# Editing a minibinder against a Nitrososphaerota signal peptidase I

A row of hydrophobic side chains along a helix offers a binder plenty of surface to bury, but few polar groups to fix its position. That is the problem posed by this site on signal peptidase I from Nitrososphaerota, where an isoleucine-rich helical stretch lies near a second small patch. The binder is a helical protein of 90 residues. Every structure and outcome described here is a computational prediction, not a measurement.

Target sequence, possibly one domain of the protein: MDEGIIERINMIYNRILQPIYYISAKRFTIIGHSMEPVIKEGEQIFISNMYYKLNKVKRNDIIGLHNNQKIEIKRIIGMPEDRLSINQSSIMLNGNEIINASNNQQELKNKEIIIKNEEFFVMGDNYSKSIDSRNYGSIKKNQIIGKVLDK

Starting binder sequence: SLLKEKADKLADVMSEVAQQNGERAFNFYIKMVDEADLPPELKKKFKDLLKKMKKAAKESGFDPEVIKKLFNTKEFKELLIEVLKKLAGL

Computed backbone of the complex, before any changes:
Amino acid sequence: MDEGIIERINMIYNRILQPIYYISAKRFTIIGHSMEPVIKEGEQIFISNMYYKLNKVKRNDIIGLHNNQKIEIKRIIGMPEDRLSINQSSIMLNGNEIINASNNQQELKNKEIIIKNEEFFVMGDNYSKSIDSRNYGSIKKNQIIGKVLDK
Amino acid sequence: SLLKEKADKLADVMSEVAQQNGERAFNFYIKMVDEADLPPELKKKFKDLLKKMKKAAKESGFDPEVIKKLFNTKEFKELLIEVLKKLAGL
Repeated sequence: MDEGIIERINMIYNRILQPIYYISAKRFTIIGHSMEPVIKEGEQIFISNMYYKLNKVKRNDIIGLHNNQKIEIKRIIGMPEDRLSINQSSIMLNGNEIINASNNQQELKNKEIIIKNEEFFVMGDNYSKSIDSRNYGSIKKNQIIGKVLDK
Repeated sequence: SLLKEKADKLADVMSEVAQQNGERAFNFYIKMVDEADLPPELKKKFKDLLKKMKKAAKESGFDPEVIKKLFNTKEFKELLIEVLKKLAGL
């Protein structure tokens, strides 16, 4: 099967799936700025609570999670078995710089983390305004409410 | 095949959503088919099957195991393959 046909099938499949995931999705209005510019304060998003029953968590997914009696929206940066090195100017994933934080005004603790099985390292897209795994460490899979749709 | 793989996965998703949402999921699926860019004969066939499945699910009180079986039939999965094929222009 050639790649053009494969891409058409995948595109149609994904187009059908998106609205179906919305049936059970919960709507949230965003408070705060931690996911700017991708998700802005006051924006309404949808979190599918069943997406991860049928799919694996993937790097760069935007998720809803329970933490400290709050619901947070963050991006998956680190996956199980990843090695993360965190300092004031960068975040390194398995030895490669993935985030340049040189413009970040926040003081970051130097640390090195190997992500455990069923754990994830999460960050807000707005690095200077996000309290995330840089502060509180990895989250467990059971803290994940679901996947933010269409982001 | 890729079509069969995607049809099986789509059936699983539709089943799980219907198990959690009952009649509302079936009504949504029927609306999706009605609005789809499909030949009228195929569209009617698919909507009729979904309505039959909805009726059976409703008679069971929307029992999750009944719903799971309805979406796992050969008839339903073969229809999904045909629909995906048509929408992909194959």

Edits are always to the binder, and each mutant is made from, and compared with, the best design so far.

## 1. Y29R

Y29R, in binder helix 2, is predicted to be harmful. Tyr29 rests against the target's Ile20 and Ile23, whereas arginine only grazes Ile16 and Ile20. A flexible, charged side chain is probably a poor substitute for an aromatic ring on these isoleucines.

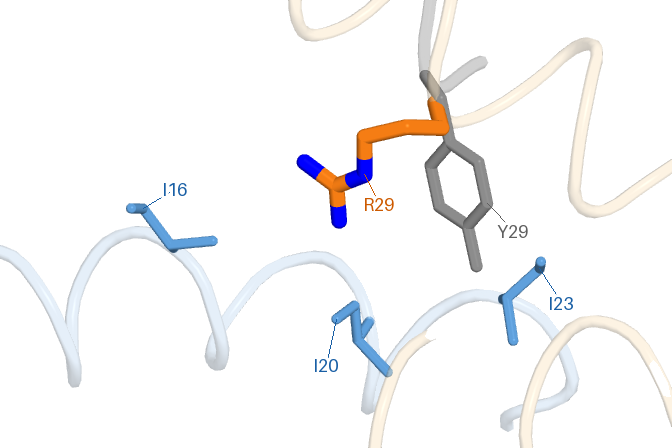
Y29R beside target Ile16, Ile20 and Ile23, with the old side chain gray, the new one orange and target residues blue. Throughout, dashed lines are the polar contacts of just the one model drawn; the discussion ignores those that don't recur across predictions.

## 2. L10F

L10F, in helix 1, brings a large predicted loss. The phenylalanine keeps the leucine's contacts with target Ile16 and Leu17 and also reaches Ile20, but binder Met32 loses target Ile16 and Pro19. The ring may crowd a space that the two binder helices share.

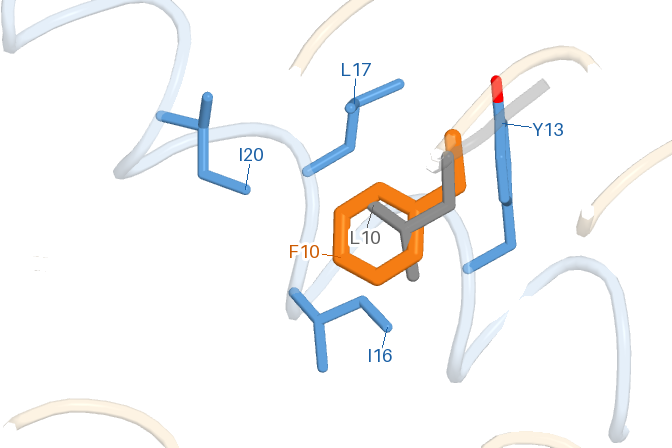
L10F with target Tyr13, Ile16, Leu17 and Ile20.

## 3. N21V

With N21V, in helix 1, predicted binding is stronger. Asn21 lies against target Ile23, while valine only brushes Ile23 and Ser24. Nearby, binder Gln20 trades its contact with target Met50 for a hydrogen bond to Asn49, and binder Val17 shifts from target Ile20 to Ser24. The benefit may come from this resettling, or from removing an amide from a greasy surface. N21V is carried forward.

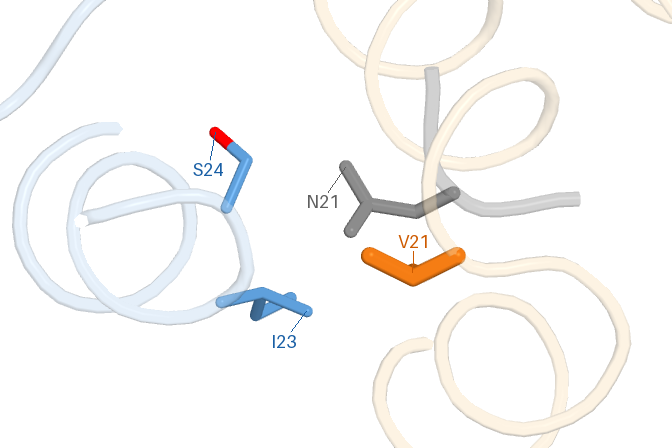
N21V with target Ile23 and Ser24.

## 4. E16D

E16D, also in helix 1, gives a predicted gain. Both acids touch target Met50 and form a salt bridge with Lys53, and binder Val21 now sits more firmly against target Ser24. The contacts explain little, though the shorter side chain may give up less freedom in pairing with the lysine. E16D joins N21V in the best design so far.

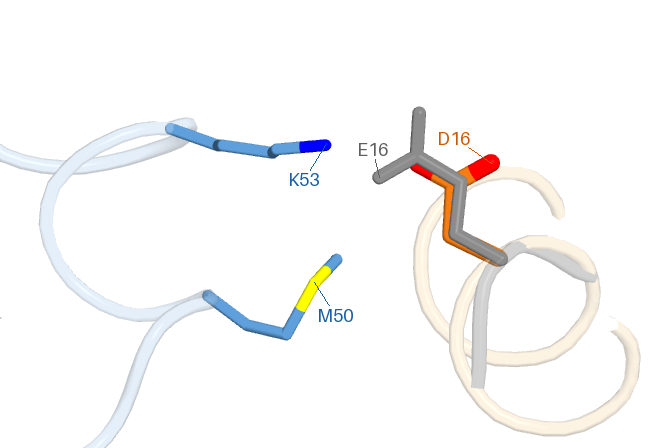
E16D with target Met50 and Lys53.

## 5. V17F

V17F is predicted to be strongly deleterious. From helix 1, Val17 fits among target Ile23, Ser24 and Met50, where the two parts of the site meet. The mutant cannot be placed reliably on the target, which suggests that a ring is too large for this junction.

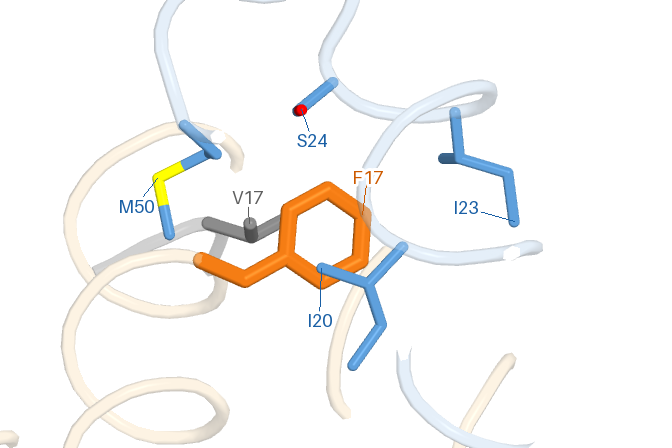
V17F with target Ile20, Ile23, Ser24 and Met50.

## 6. R24L

Predicted binding is much weaker with R24L, in helix 2. Arg24 donates a hydrogen bond to the backbone of target Ile23, which a leucine side chain cannot do. Losing the arginine's reach or polar tip may be responsible, but the mutant's binding mode is too uncertain to tell.

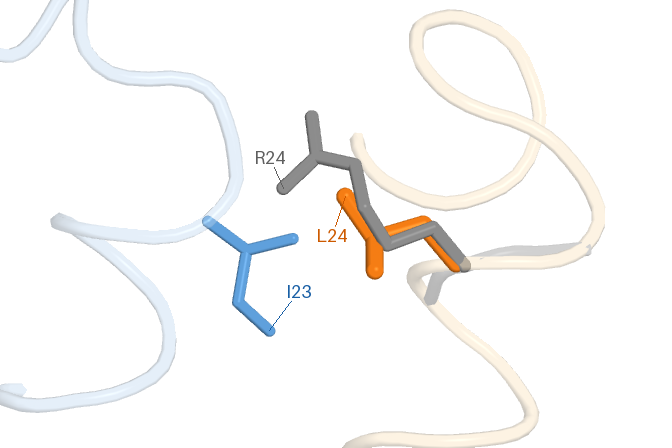
R24L near target Ile23, with the mutant laid onto the earlier design's pose.

## 7. V17Y

V17Y causes a large predicted loss. Tyrosine touches the same target residues as valine (Ile23, Ser24 and Met50), but its neighbours suffer. Binder Asp16 leaves target Met50, Gln20 loses its hydrogen bond to target Asn49, and Val21 draws away from target Ser24. As with phenylalanine, bulk is the likely problem, wedging this part of helix 1 away.

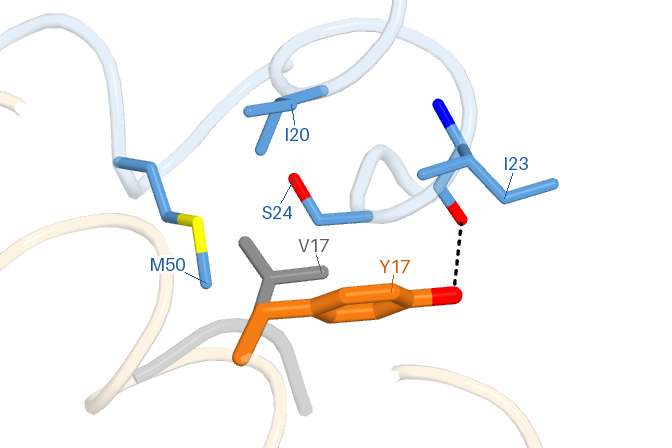
V17Y with target Ile20, Ile23, Ser24 and Met50.

## 8. A88V

A88V, in helix 5, is predicted to be neutral. Like alanine, valine touches target Arg8 and Ile9 and keeps a backbone hydrogen bond to Arg8. It adds a contact with target Ile12, while binder Leu90 loses Ile9, so the changes may cancel. Ala88 stays.

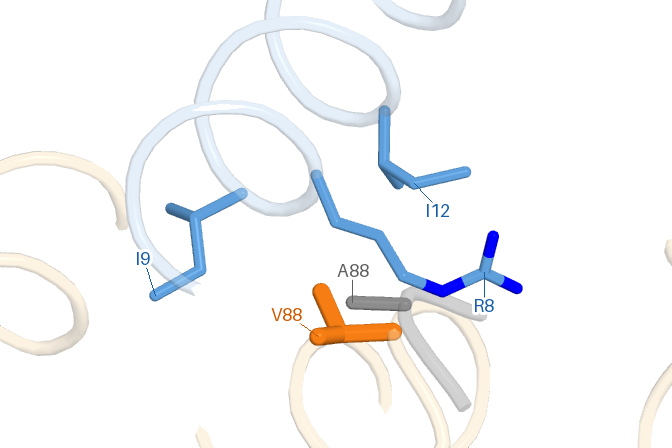
A88V with target Arg8, Ile9 and Ile12.

## 9. Q20H/M32I

Together, Q20H and M32I are predicted to be very harmful. In helix 1, histidine gives up the glutamine's hydrogen bond to target Asn49 for one to Lys53 and a contact with Met50. In helix 2, Met32 spans target Ile16, Pro19 and Ile20, whereas the shorter, branched isoleucine scarcely reaches Ile20. The lost hydrophobic cover is a plausible cause, but the two edits cannot be separated.

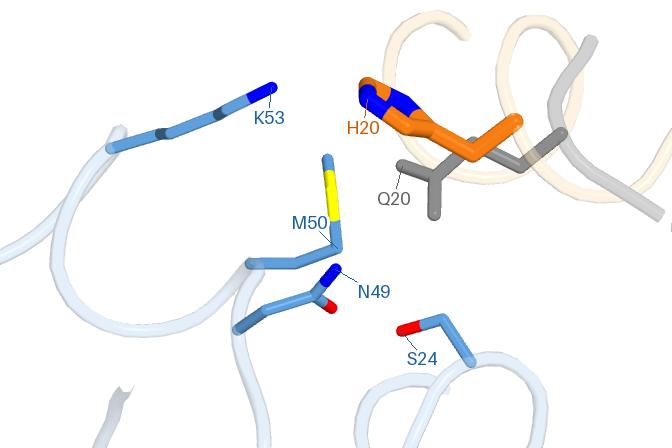
Q20H with target Ser24, Asn49, Met50 and Lys53.

## 10. D16I/R24Y

Predicted binding is weaker for D16I/R24Y. Isoleucine at binder position 16 touches target Met50 and Leu54 but cannot form the salt bridge with Lys53. Tyrosine at position 24 leans on target Ile23 without the arginine's hydrogen bond to its backbone. The new nonpolar contacts apparently fail to repay the polar ones, though either edit could be responsible.

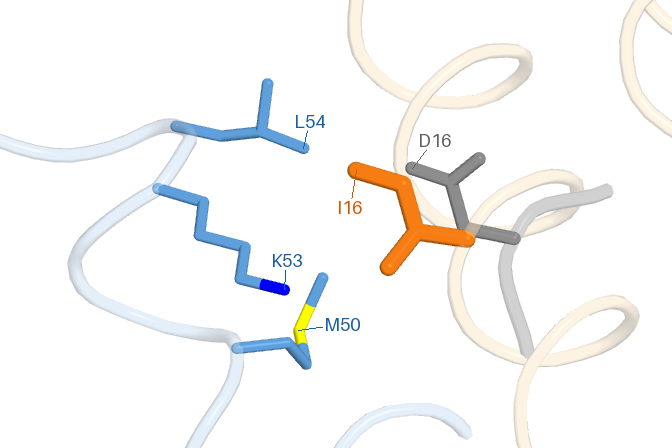
D16I with target Met50, Lys53 and Leu54.

## 11. K6R

K6R, early in helix 1, leaves predicted binding about the same. Lysine and arginine both hydrogen-bond to target Asn10 and lie along Tyr13. A long chain with a positively charged donor at its tip seems to serve in either form. Lys6 is retained.

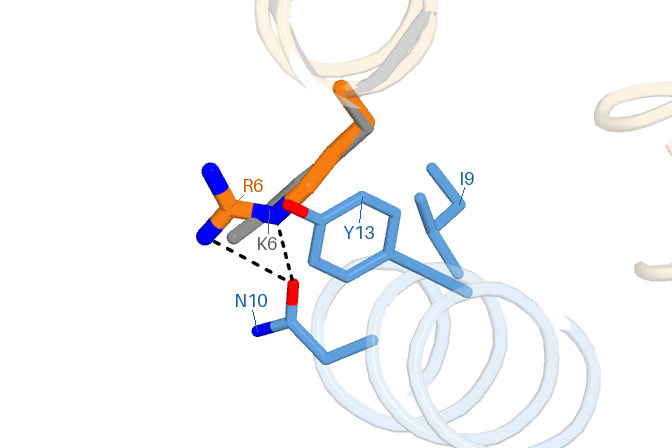
K6R with target Ile9, Asn10 and Tyr13.

## 12. Y29D

Y29D is predicted to be deleterious. The tyrosine's contacts with target Ile20 and Ile23 vanish, aspartate finds no lasting partner, and binder Met32 also loses Ile20. Since charges of both signs fare worse here, the likely need is for a broad nonpolar surface.

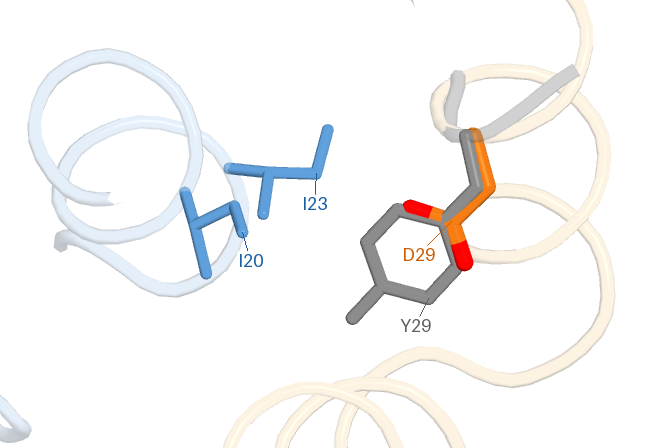
Y29D with target Ile20 and Ile23.

## 13. V13L/F28L

V13L/F28L produces a predicted gain. In helix 1, Val13 touches target Leu17, Met50 and Leu54. Leucine lets go of Leu17, keeps the other two and reaches Ile20 and Tyr21. In helix 2, Leu28 keeps the phenylalanine's contacts with target Pro19 and Ile23 and adds Ile20. Binder Gln20 also gains a hydrogen bond to the backbone of target Ser24.

One side chain grows as the other shrinks, perhaps giving a closer fit around target Ile20, although neither edit can be credited alone. Both are carried forward.

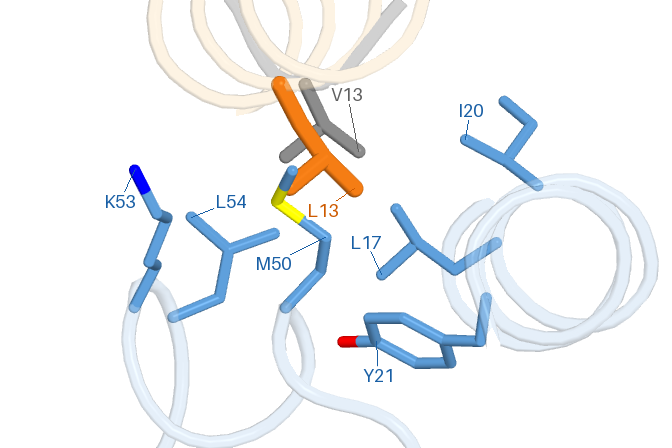
V13L with target Leu17, Ile20, Tyr21, Met50, Lys53 and Leu54.

## 14. A25L

For A25L, in helix 2, predicted binding is weaker. Alanine and leucine alike only skim target Ile23. Binder Tyr29 picks up a contact and a backbone hydrogen bond with target Ile16, while Met32 loses target Ile20. The extra bulk may nudge helix 2, but the contacts give no clear explanation.

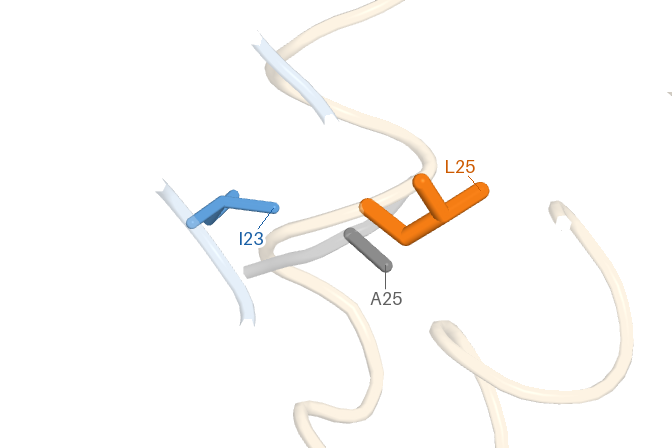
A25L with target Ile23.

## 15. V17F/Q20S

The predicted loss from V17F/Q20S is large. Binder Val17 had nestled against target Ile20, Ser24 and Met50, and Gln20 had hydrogen-bonded to target Asn49 and the Ser24 backbone. No trustworthy arrangement emerges for the mutant. A smaller neighbour evidently does not rescue the phenylalanine, and the effect of serine itself remains unknown.

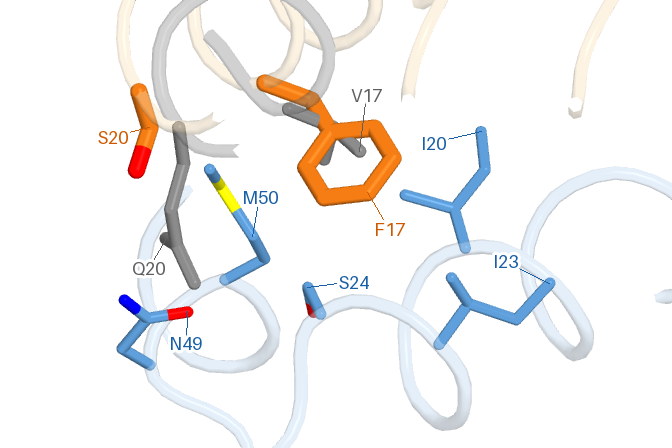
V17F/Q20S with target Ile20, Ile23, Ser24, Asn49 and Met50.

## 16. L3R/K6M

L3R/K6M, at the start of helix 1, is predicted to be harmful. Leu3 covers target Ile9, whereas arginine makes no consistent contact. Methionine at position 6 touches target Ile9 and Tyr13 but lacks the lysine's hydrogen bond to Asn10. Each edit removes a chemically matched pairing, and either could account for the result.

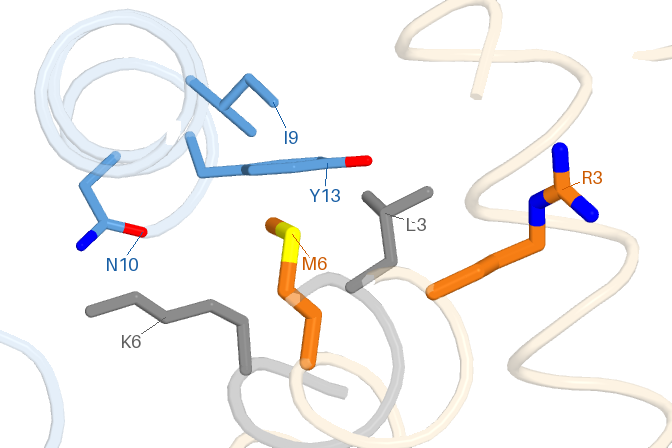
L3R/K6M with target Ile9, Asn10 and Tyr13.

## The resulting design and what the target wants

The best design overall carries V13L/E16D/N21V/F28L. Its predicted binding is much stronger than that of the starting binder, and its interface is modelled with confidence.

Final binder sequence: SLLKEKADKLADLMSDVAQQVGERAFNLYIKMVDEADLPPELKKKFKDLLKKMKKAAKESGFDPEVIKKLFNTKEFKELLIEVLKKLAGL

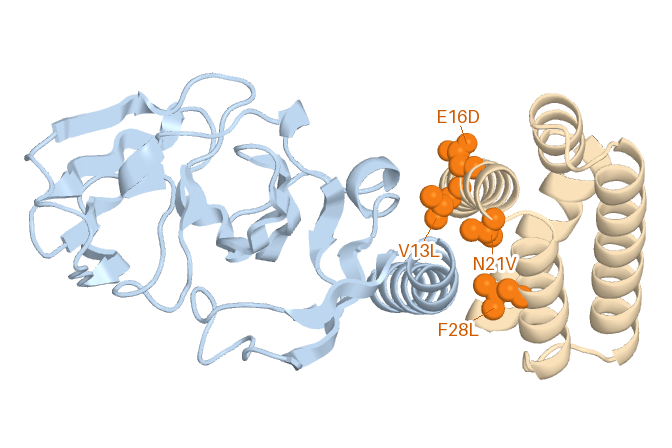
The whole final complex, with the target pale blue, the binder pale orange and side chains that differ from the start as orange spheres.

The predictions favor a closely fitted, mostly aliphatic core around the target's Ile16, Pro19, Ile20, Ile23 and Met50. The binder supplies it with Leu10, Leu13, a small Val17, Leu28 and the long Met32, with the ring of Tyr29 alongside and valine at position 21 on the edge. Support for Leu13, Leu28 and Met32 comes only from paired edits. At the other end of the site, binder Leu2, Leu3, Ala88 and Leu90 gather around target Ile9, and position 88 also tolerates valine.

Around that core, the predictions favor specific polar side chains: lysine or arginine at position 6 for target Asn10, aspartate at 16 for Lys53 and, less certainly, glutamine at 20 for Asn49 and the Ser24 backbone. Arginine is favored at 24, although in the final model it lies against target Ile23 without its earlier hydrogen bond.

The changes to avoid, by these predictions, are aromatic rings at binder positions 10 and 17, leucine at 24 or 25, and a charge at 29. Hydrophobic as this site is, side chains that fit its shape appear to matter more than added bulk.